Substitutions in a minibinder against a SET domain-containing protein

The target was a SET domain-containing protein from the Microgenomates group.

Target sequence: MFLLADDWWQIAAAGEKGLGVFAMKEIKAGTIIGDYLGKVIKTARYDLDRDKKGLFLMYFTDQASIYPNLKKPGIHLLNHSCRPNCWIYTYYGHSLFFALRKINPGEELTISYLLSPKDEICNPCVHTCKCESKFCTGTMHLSRDKYEIWQKFQNNQKKKSKKIKVVFGKNLPKLTTYPKRVPNNPIYSLIANM

Starting binder sequence: MPFPEGFNSRVGIAFMVFLERLDETRDDPEKMFKLMDKIISALTPDNPEIREEFLKELEEIREGYEKTGDEKSLLYGLLDLLFSLDDALDEEN

Computed backbone of the complex, before any changes:
């Protein structure tokens, strides 16, 4: 679901990526873009390699994930980039996308997919990246060493997580209220100058 | 898109910047130390004693890497430094 008004974003062709989401107005750093809504499913029952529609599963809890309604416009349509301009803000258990840095009109809104390292199941791999970033790795998959660092971070953060009750097979409901911006963080000024 | 809980912490955003820049800095560790200096300084605007302590620890990590050349020990040391900084800042709350 987009939380920005309809005249702030456009779904358009993104070359070989198919469709992408583009900014129609200047989006300030820290602006909330949308909420990742959809059906709550068991993560262990999802087969990434069998979903011919693309990469849409979003982690929600240790056991639960969100699968979006692909017939509706929403932030699930953001493409991968190796240098994304959006990031995720956890808000009452929901995954809200926000602008990591200023996004100018005409820029594509992007996020990192943070896929686990390639394994024998992902062969041939279709998760290539041509985001044209200066530091593009050519893949949506993390390298083994990046993934190990990522797991170390996740384990450090798990003790700080709130547990959320979920109903499998139901849509995640909208929140009653949404912030317009993420809380101020000194790192945003650093990111803006990078 | 699989990603875990906890991304909205100050250390979570700092970690994302670190991870994003890792390939860029791998061939030039001086860039990585400069990035970590900037992150520590940005997270400690009102905590000069904490900032000075953690910049000293960053220098110790640099010196250890200069002796060993062990890239994995460097990366884990920098990550552990970031976690320790977050814990130190949480203790002030």
């Amino acid at each position: 679901m987009f939380l920005l008004a309809d005249d702030w974003w456009q779904i358009a062709a993104a070359g070989e990526k198919g469709l992408g989401v583009f900014a129609m107005k200047e989006i300030k750093a820290g602006t909330i873009i949308g909420d990742y809504l959809g059906k709550v499913i068991k993560t262990a029952r999802y087969d990434l390699d069998r979903d011919k529609k693309g990469l849409f599963l979003m982690y929600f809890t240790d056991q639960a994930s969100i699968y979006p309604n692909l017939k509706k416009p929403g932030i699930h349509l953001l493409n991968h980039s190796c240098r994304p301009n959006c990031w995720i803000y956890t808000y009452y258990g929901h995954s809200l996308f926000f602008a990591l840095r200023k996004i100018n009109p005409g820029e594509e809104l992007t996020i990192s997919y943070l896929l686990s390292p390639k394994d024998e199941i992902c062969n041939p791999c279709v998760h290539t990246c041509k985001c044209e970033s200066k530091f593009c790795t050519g893949t949506m998959h993390l390298s083994r060493d990046k993934y190990e660092i990522w797991q170390k971070f996740q384990n450090n953060q798990k003790k700080k997580s709130k547990k959320i009750k979920v109903v499998f097979g139901k849509n995640l409901p909208k929140l009653t209220t949404y912030p317009k911006r993420v809380p101020n963080n000194p790192i945003y000024s650093l990111i803006a100058n990078m | 898109m699989p990603f875990p809980e906890g991304f909205n912490s100050r250390v979570g955003i700092a970690f994302m910047v670190f991870l994003e820049r890792l390939d860029e800095t791998r061939d030039d560790p001086e860039k990585m130390f400069k990035l970590m200096d900037k992150i520590i300084s940005a997270l400690t605007p009102d905590n000069p004693e904490i900032r000075e302590e953690f910049l000293k620890e960053l220098e110790e990590i640099r010196e250890g890497y200069e002796k060993t050349g062990d890239e994995k020990s460097l990366l884990y040391g920098l990550l552990d430094l970031l976690f320790s900084l977050d814990d130190a800042l949480d203790e002030e709350n």

All structures and binding outcomes described here were computed with a model, not measured.

The first variant combined R21→K, E24→K and A42→D in the binder, and predicted affinity fell sharply. It could not be placed reliably on the target. Binder E24 had formed a salt bridge with target R83, so a lysine there probably turned attraction into repulsion, though the other substitutions may have contributed. The starting design remained the parent sequence.

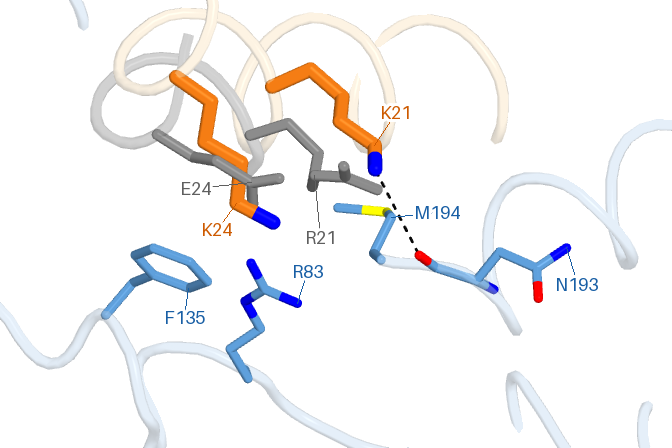
R21→K and E24→K with target R83, F135 and M194, showing old side chains in gray, new ones in orange and target residues in blue. The close-ups each come from a single predicted structure, whose polar contacts are dashed; the text counts only contacts that most of the models share.

With K38→E alone, predicted binding was reduced. Both side chains rested against target L190 from the binder's second helix, so the contacts did not explain the loss.

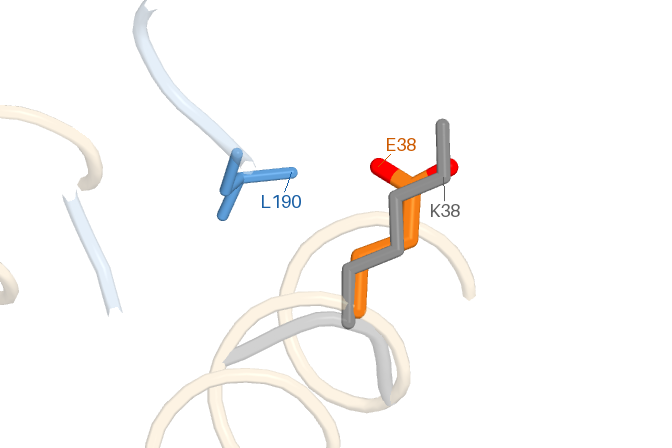
K38→E with target L190.

A variant carrying M1→F, E20→R and K38→R scored below the parent sequence. Binder F1 reached target L48 and L115, and R38 stayed against target L190. Binder position 20, however, gave up salt bridges with target R83 and R101 and moved against P84 and M194. Reversing that charge was a plausible cost.

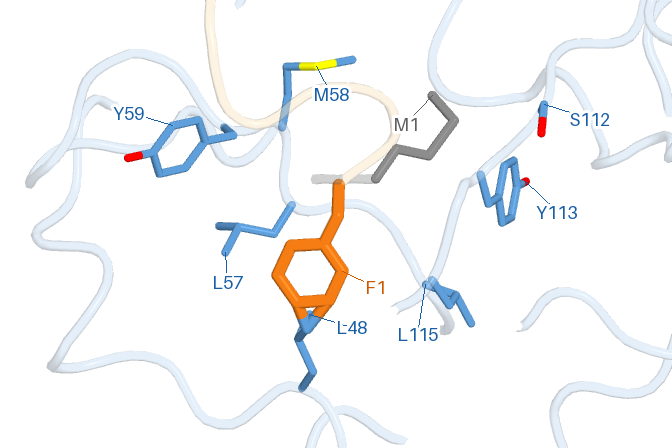
M1→F with target L48, L57, Y59 and L115.

Together, V17→H, R21→A and D86→N greatly reduced predicted binding, leaving no dependable model of the complex. Binder V17 had nestled against the hydrophobic target residues I191 and M194, which may suit a polar histidine poorly. Asparagine also lacked the charge that binder D86 had paired with target K160.

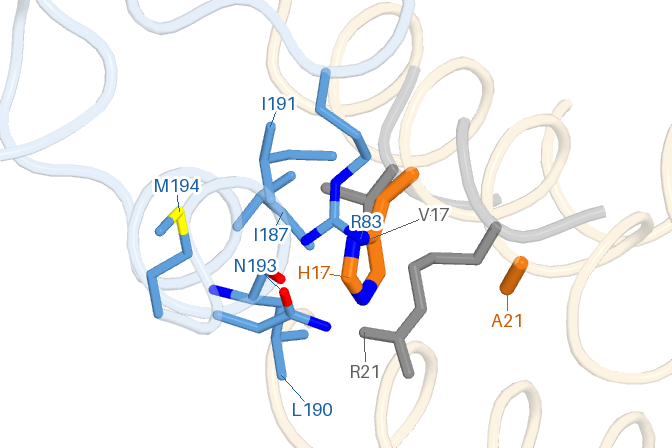
V17→H and R21→A with target R83, I191 and M194.

With L22→I alone, predicted affinity rose. In the binder's first helix, leucine had touched target K146, whereas isoleucine touched both K146 and I149. The two side chains are the same size, so the different branching probably fitted this target helix better. This variant became the parent sequence.

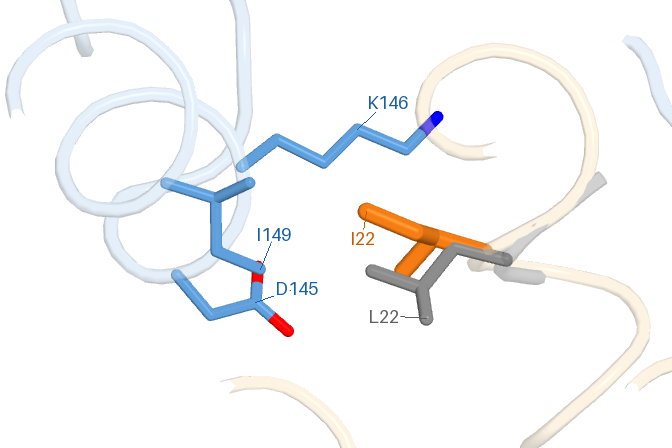
L22→I with target D145, K146 and I149.

The variant with F18→L, R21→V and L75→A was predicted to bind more weakly. Binder position 18 lost its hold on target I149, although A75 still reached that residue. Binder V21 left target R83 and only grazed M194, and the salt bridge from binder R26 to target D145 disappeared. Shrinking all three side chains may have loosened the fit.

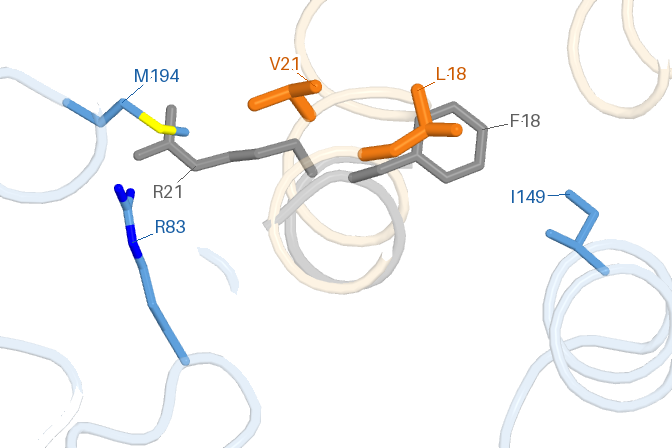
R21→V and F18→L with target R83, I149 and M194.

Next came V11→L, I13→L and K56→R, which improved predicted binding. Valine at binder position 11 had made no lasting contact, but the longer leucine reached target F153. Binder L13 kept target N185, I187 and Y188 while losing L100, and position 56 stayed out of contact. The added hydrophobic contact may have helped, as may new hydrogen bonds from binder N8 to target P183 and N185. All three substitutions were carried forward.

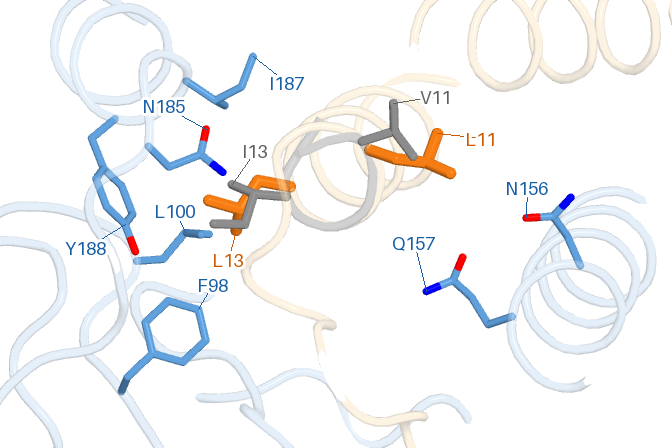
I13→L and V11→L with target L100, N156, N185, I187 and Y188.

Combining G6→H, L11→W and A42→Y gave a variant that scored far below the parent sequence. No trustworthy binding arrangement emerged. Binder G6 and A42 had only brushed target T90 and P186, respectively, while L11 had lain against target F153. Each substitution added a bulky ring, so crowding was a possible cause.

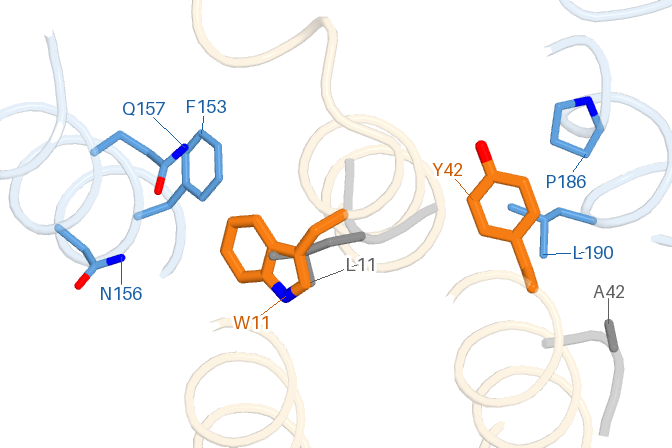
L11→W and A42→Y with target F153, Q157 and P186.

Predicted affinity fell with E20→L, R21→N and F83→Y. Binder L20 met target P84, but N21 retained little of arginine's contact with target R83 and M194. In the fourth helix, binder Y83 hydrogen-bonded to the backbone of target F153 and lost contact with K152. Binder N8 also lost its hydrogen bonds to target P183 and N185, so the new contacts apparently did not repay the losses.

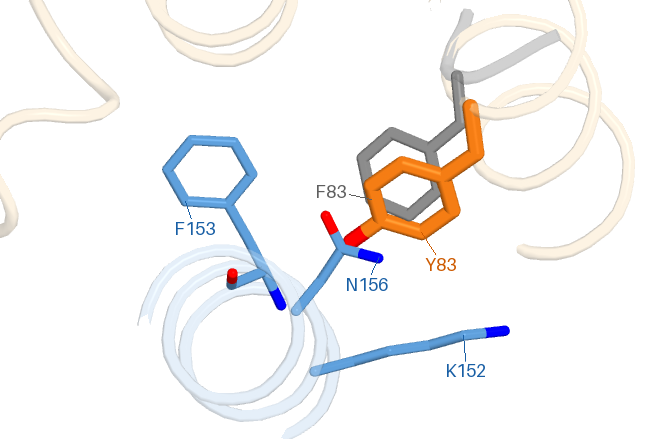
Binder F83→Y with target K152, F153 and N156.

The variant with E5→D, E24→Q and L79→N was predicted to bind much more weakly. Binder D5 settled against target T90 and S161, and Q24 kept target F135. Binder L79 had spanned target I149 and K152, whereas asparagine reached only I149. A short polar group may have suited this largely nonpolar contact poorly, though it was not tested alone.

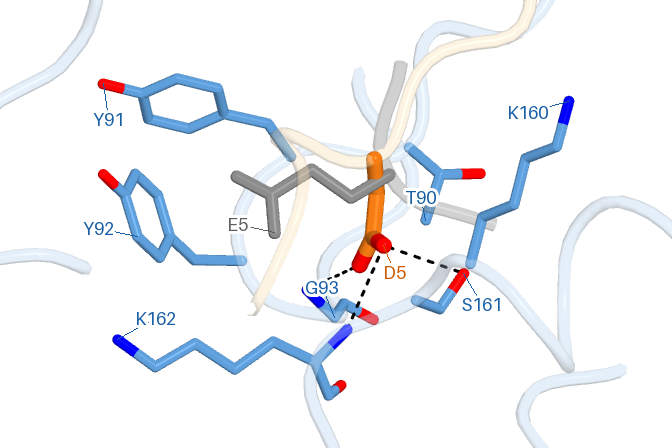
E5→D with target T90, Y92 and S161.

With S9→I, G12→N and L35→F, the binder was predicted to bind more tightly. Binder position 9 exchanged a backbone hydrogen bond to target N185 for hydrophobic contacts with target F98 and V182. Binder N12 leaned on target F153, which glycine had hardly reached, while F35, like the leucine before it, only skimmed target M194. Fuller packing at the start of the first helix was a likely explanation, and all three substitutions entered the parent sequence.

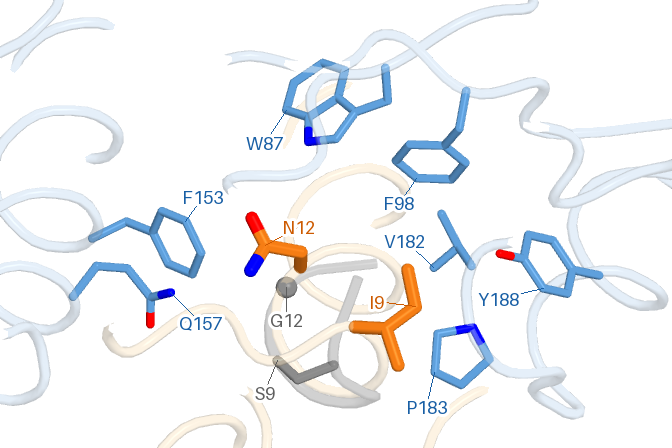
S9→I and G12→N with target F98, F153 and V182.

After L11→W, E24→K and Y76→F, predicted affinity fell steeply. Binder K24 put a positive charge beside target R83, where glutamate had made a salt bridge. Binder W11 touched target Q157 as well as F153, and position 76 shifted from target I149 to K152. Both E24→K and L11→W had appeared in earlier large losses, making repulsion and excess bulk reasonable suspects.

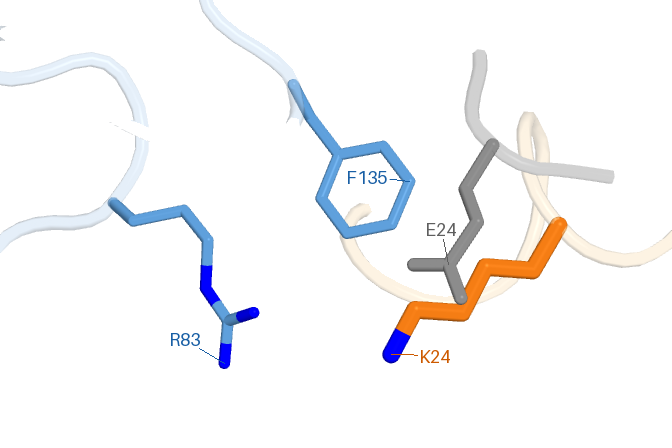
E24→K with target R83 and F135.

On its own, K72→S left predicted binding essentially unchanged. Serine dropped the salt bridge to target E148 and made no stable contact in its place, suggesting that this ion pair contributed little. The parent sequence kept K72.

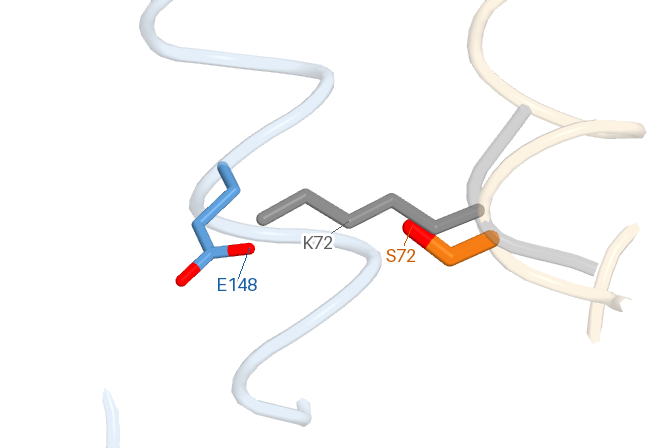
K72→S with target E148.

The single substitution L11→F reduced predicted binding. Phenylalanine still touched target F153, but binder N12 lost contact with that residue and binder F7 lost target T90. The ring may have disturbed its neighbors. Taken with the valine and tryptophan variants, this suggested that leucine had enough reach without too much bulk.

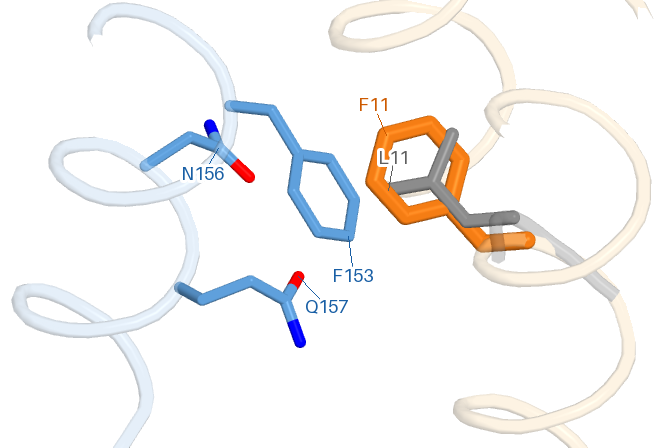
L11→F with target F153, N156 and Q157.

A variant carrying L13→F, R26→L and F83→L scored far below the parent sequence. Binder F13 added contacts with target L100 and I191, but binder I9 lost target F98. Leucine at binder position 26 could not keep the salt bridge to target D145, and binder L83 held target N156 while losing K152 and F153. Any of these losses could have outweighed the wider reach of F13.

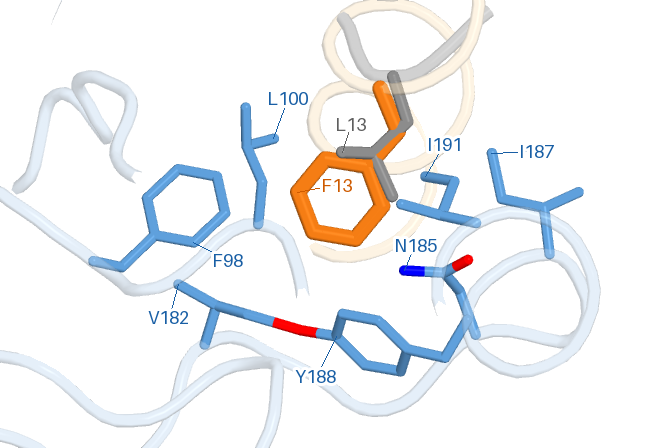
L13→F with target F98, L100, I187, Y188 and I191.

With M16→Q, Y76→S and L78→Q, predicted affinity rose. Binder Q16 stayed against target W87 and L100 but no longer reached I191. Binder S76 traded tyrosine's contact with target I149 for hydrogen bonds to K152, while binder I22 regained target I149. Position 78 made no lasting contact before or after. The new hydrogen bonds may have helped, although no substitution was isolated, and all three were kept.

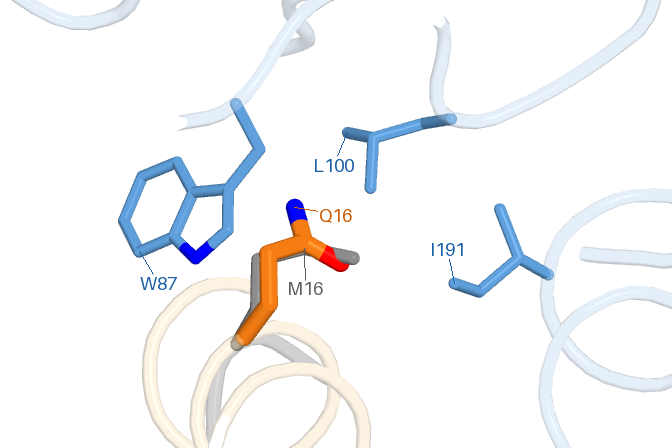
M16→Q with target W87, L100 and I191.

This last variant was the best overall and was predicted to bind far more tightly than the starting design. It carried S9→I, V11→L, G12→N, I13→L, M16→Q, L22→I, L35→F, K56→R, Y76→S and L78→Q.

Final binder sequence: MPFPEGFNIRLNLAFQVFLERIDETRDDPEKMFKFMDKIISALTPDNPEIREEFLRELEEIREGYEKTGDEKSLLSGQLDLLFSLDDALDEEN

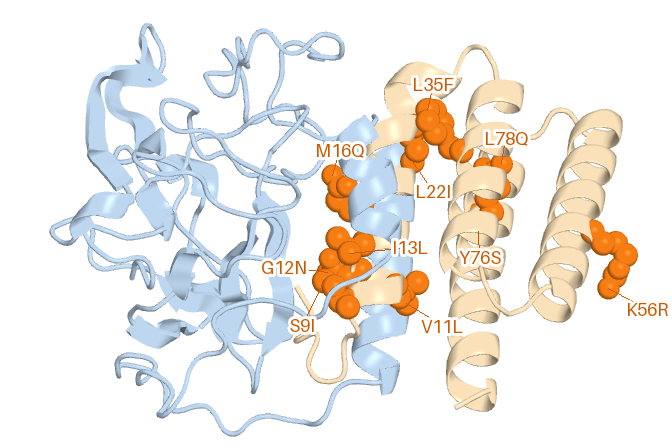
The final complex, with the target in pale blue, the binder in pale orange and side chains that differ from the start as orange spheres.

For this target, the predictions favored a binder whose first helix carried well-fitted hydrophobic side chains: I9 against target F98 and V182, L11 against target F153, L13 against target I187 and Y188, and V17 against target I191 and M194. Binder F15, F18 and I22 gathered around target I149, and L79 and F83 covered the same target helix from the binder's fourth helix. Polar residues were accommodated at binder N12 and Q16, beside target W87, and at S76, beside target K152.

The predictions also favored complementary charges, with acidic binder residues at 20 and 24 facing target R83, and binder R26 facing target D145. Binder aspartates 23, 80 and 86 paired with target K146, K152 and K160, respectively, while binder K72 appeared dispensable. Single substitutions argued for avoiding phenylalanine at binder position 11 and glutamate at 38. Less certainly, because they came in combinations, the predictions disfavored positive charge at binder positions 20 and 24, large rings at 11 and 13, polar residues at 17 and 79, and smaller side chains at 18 and 83.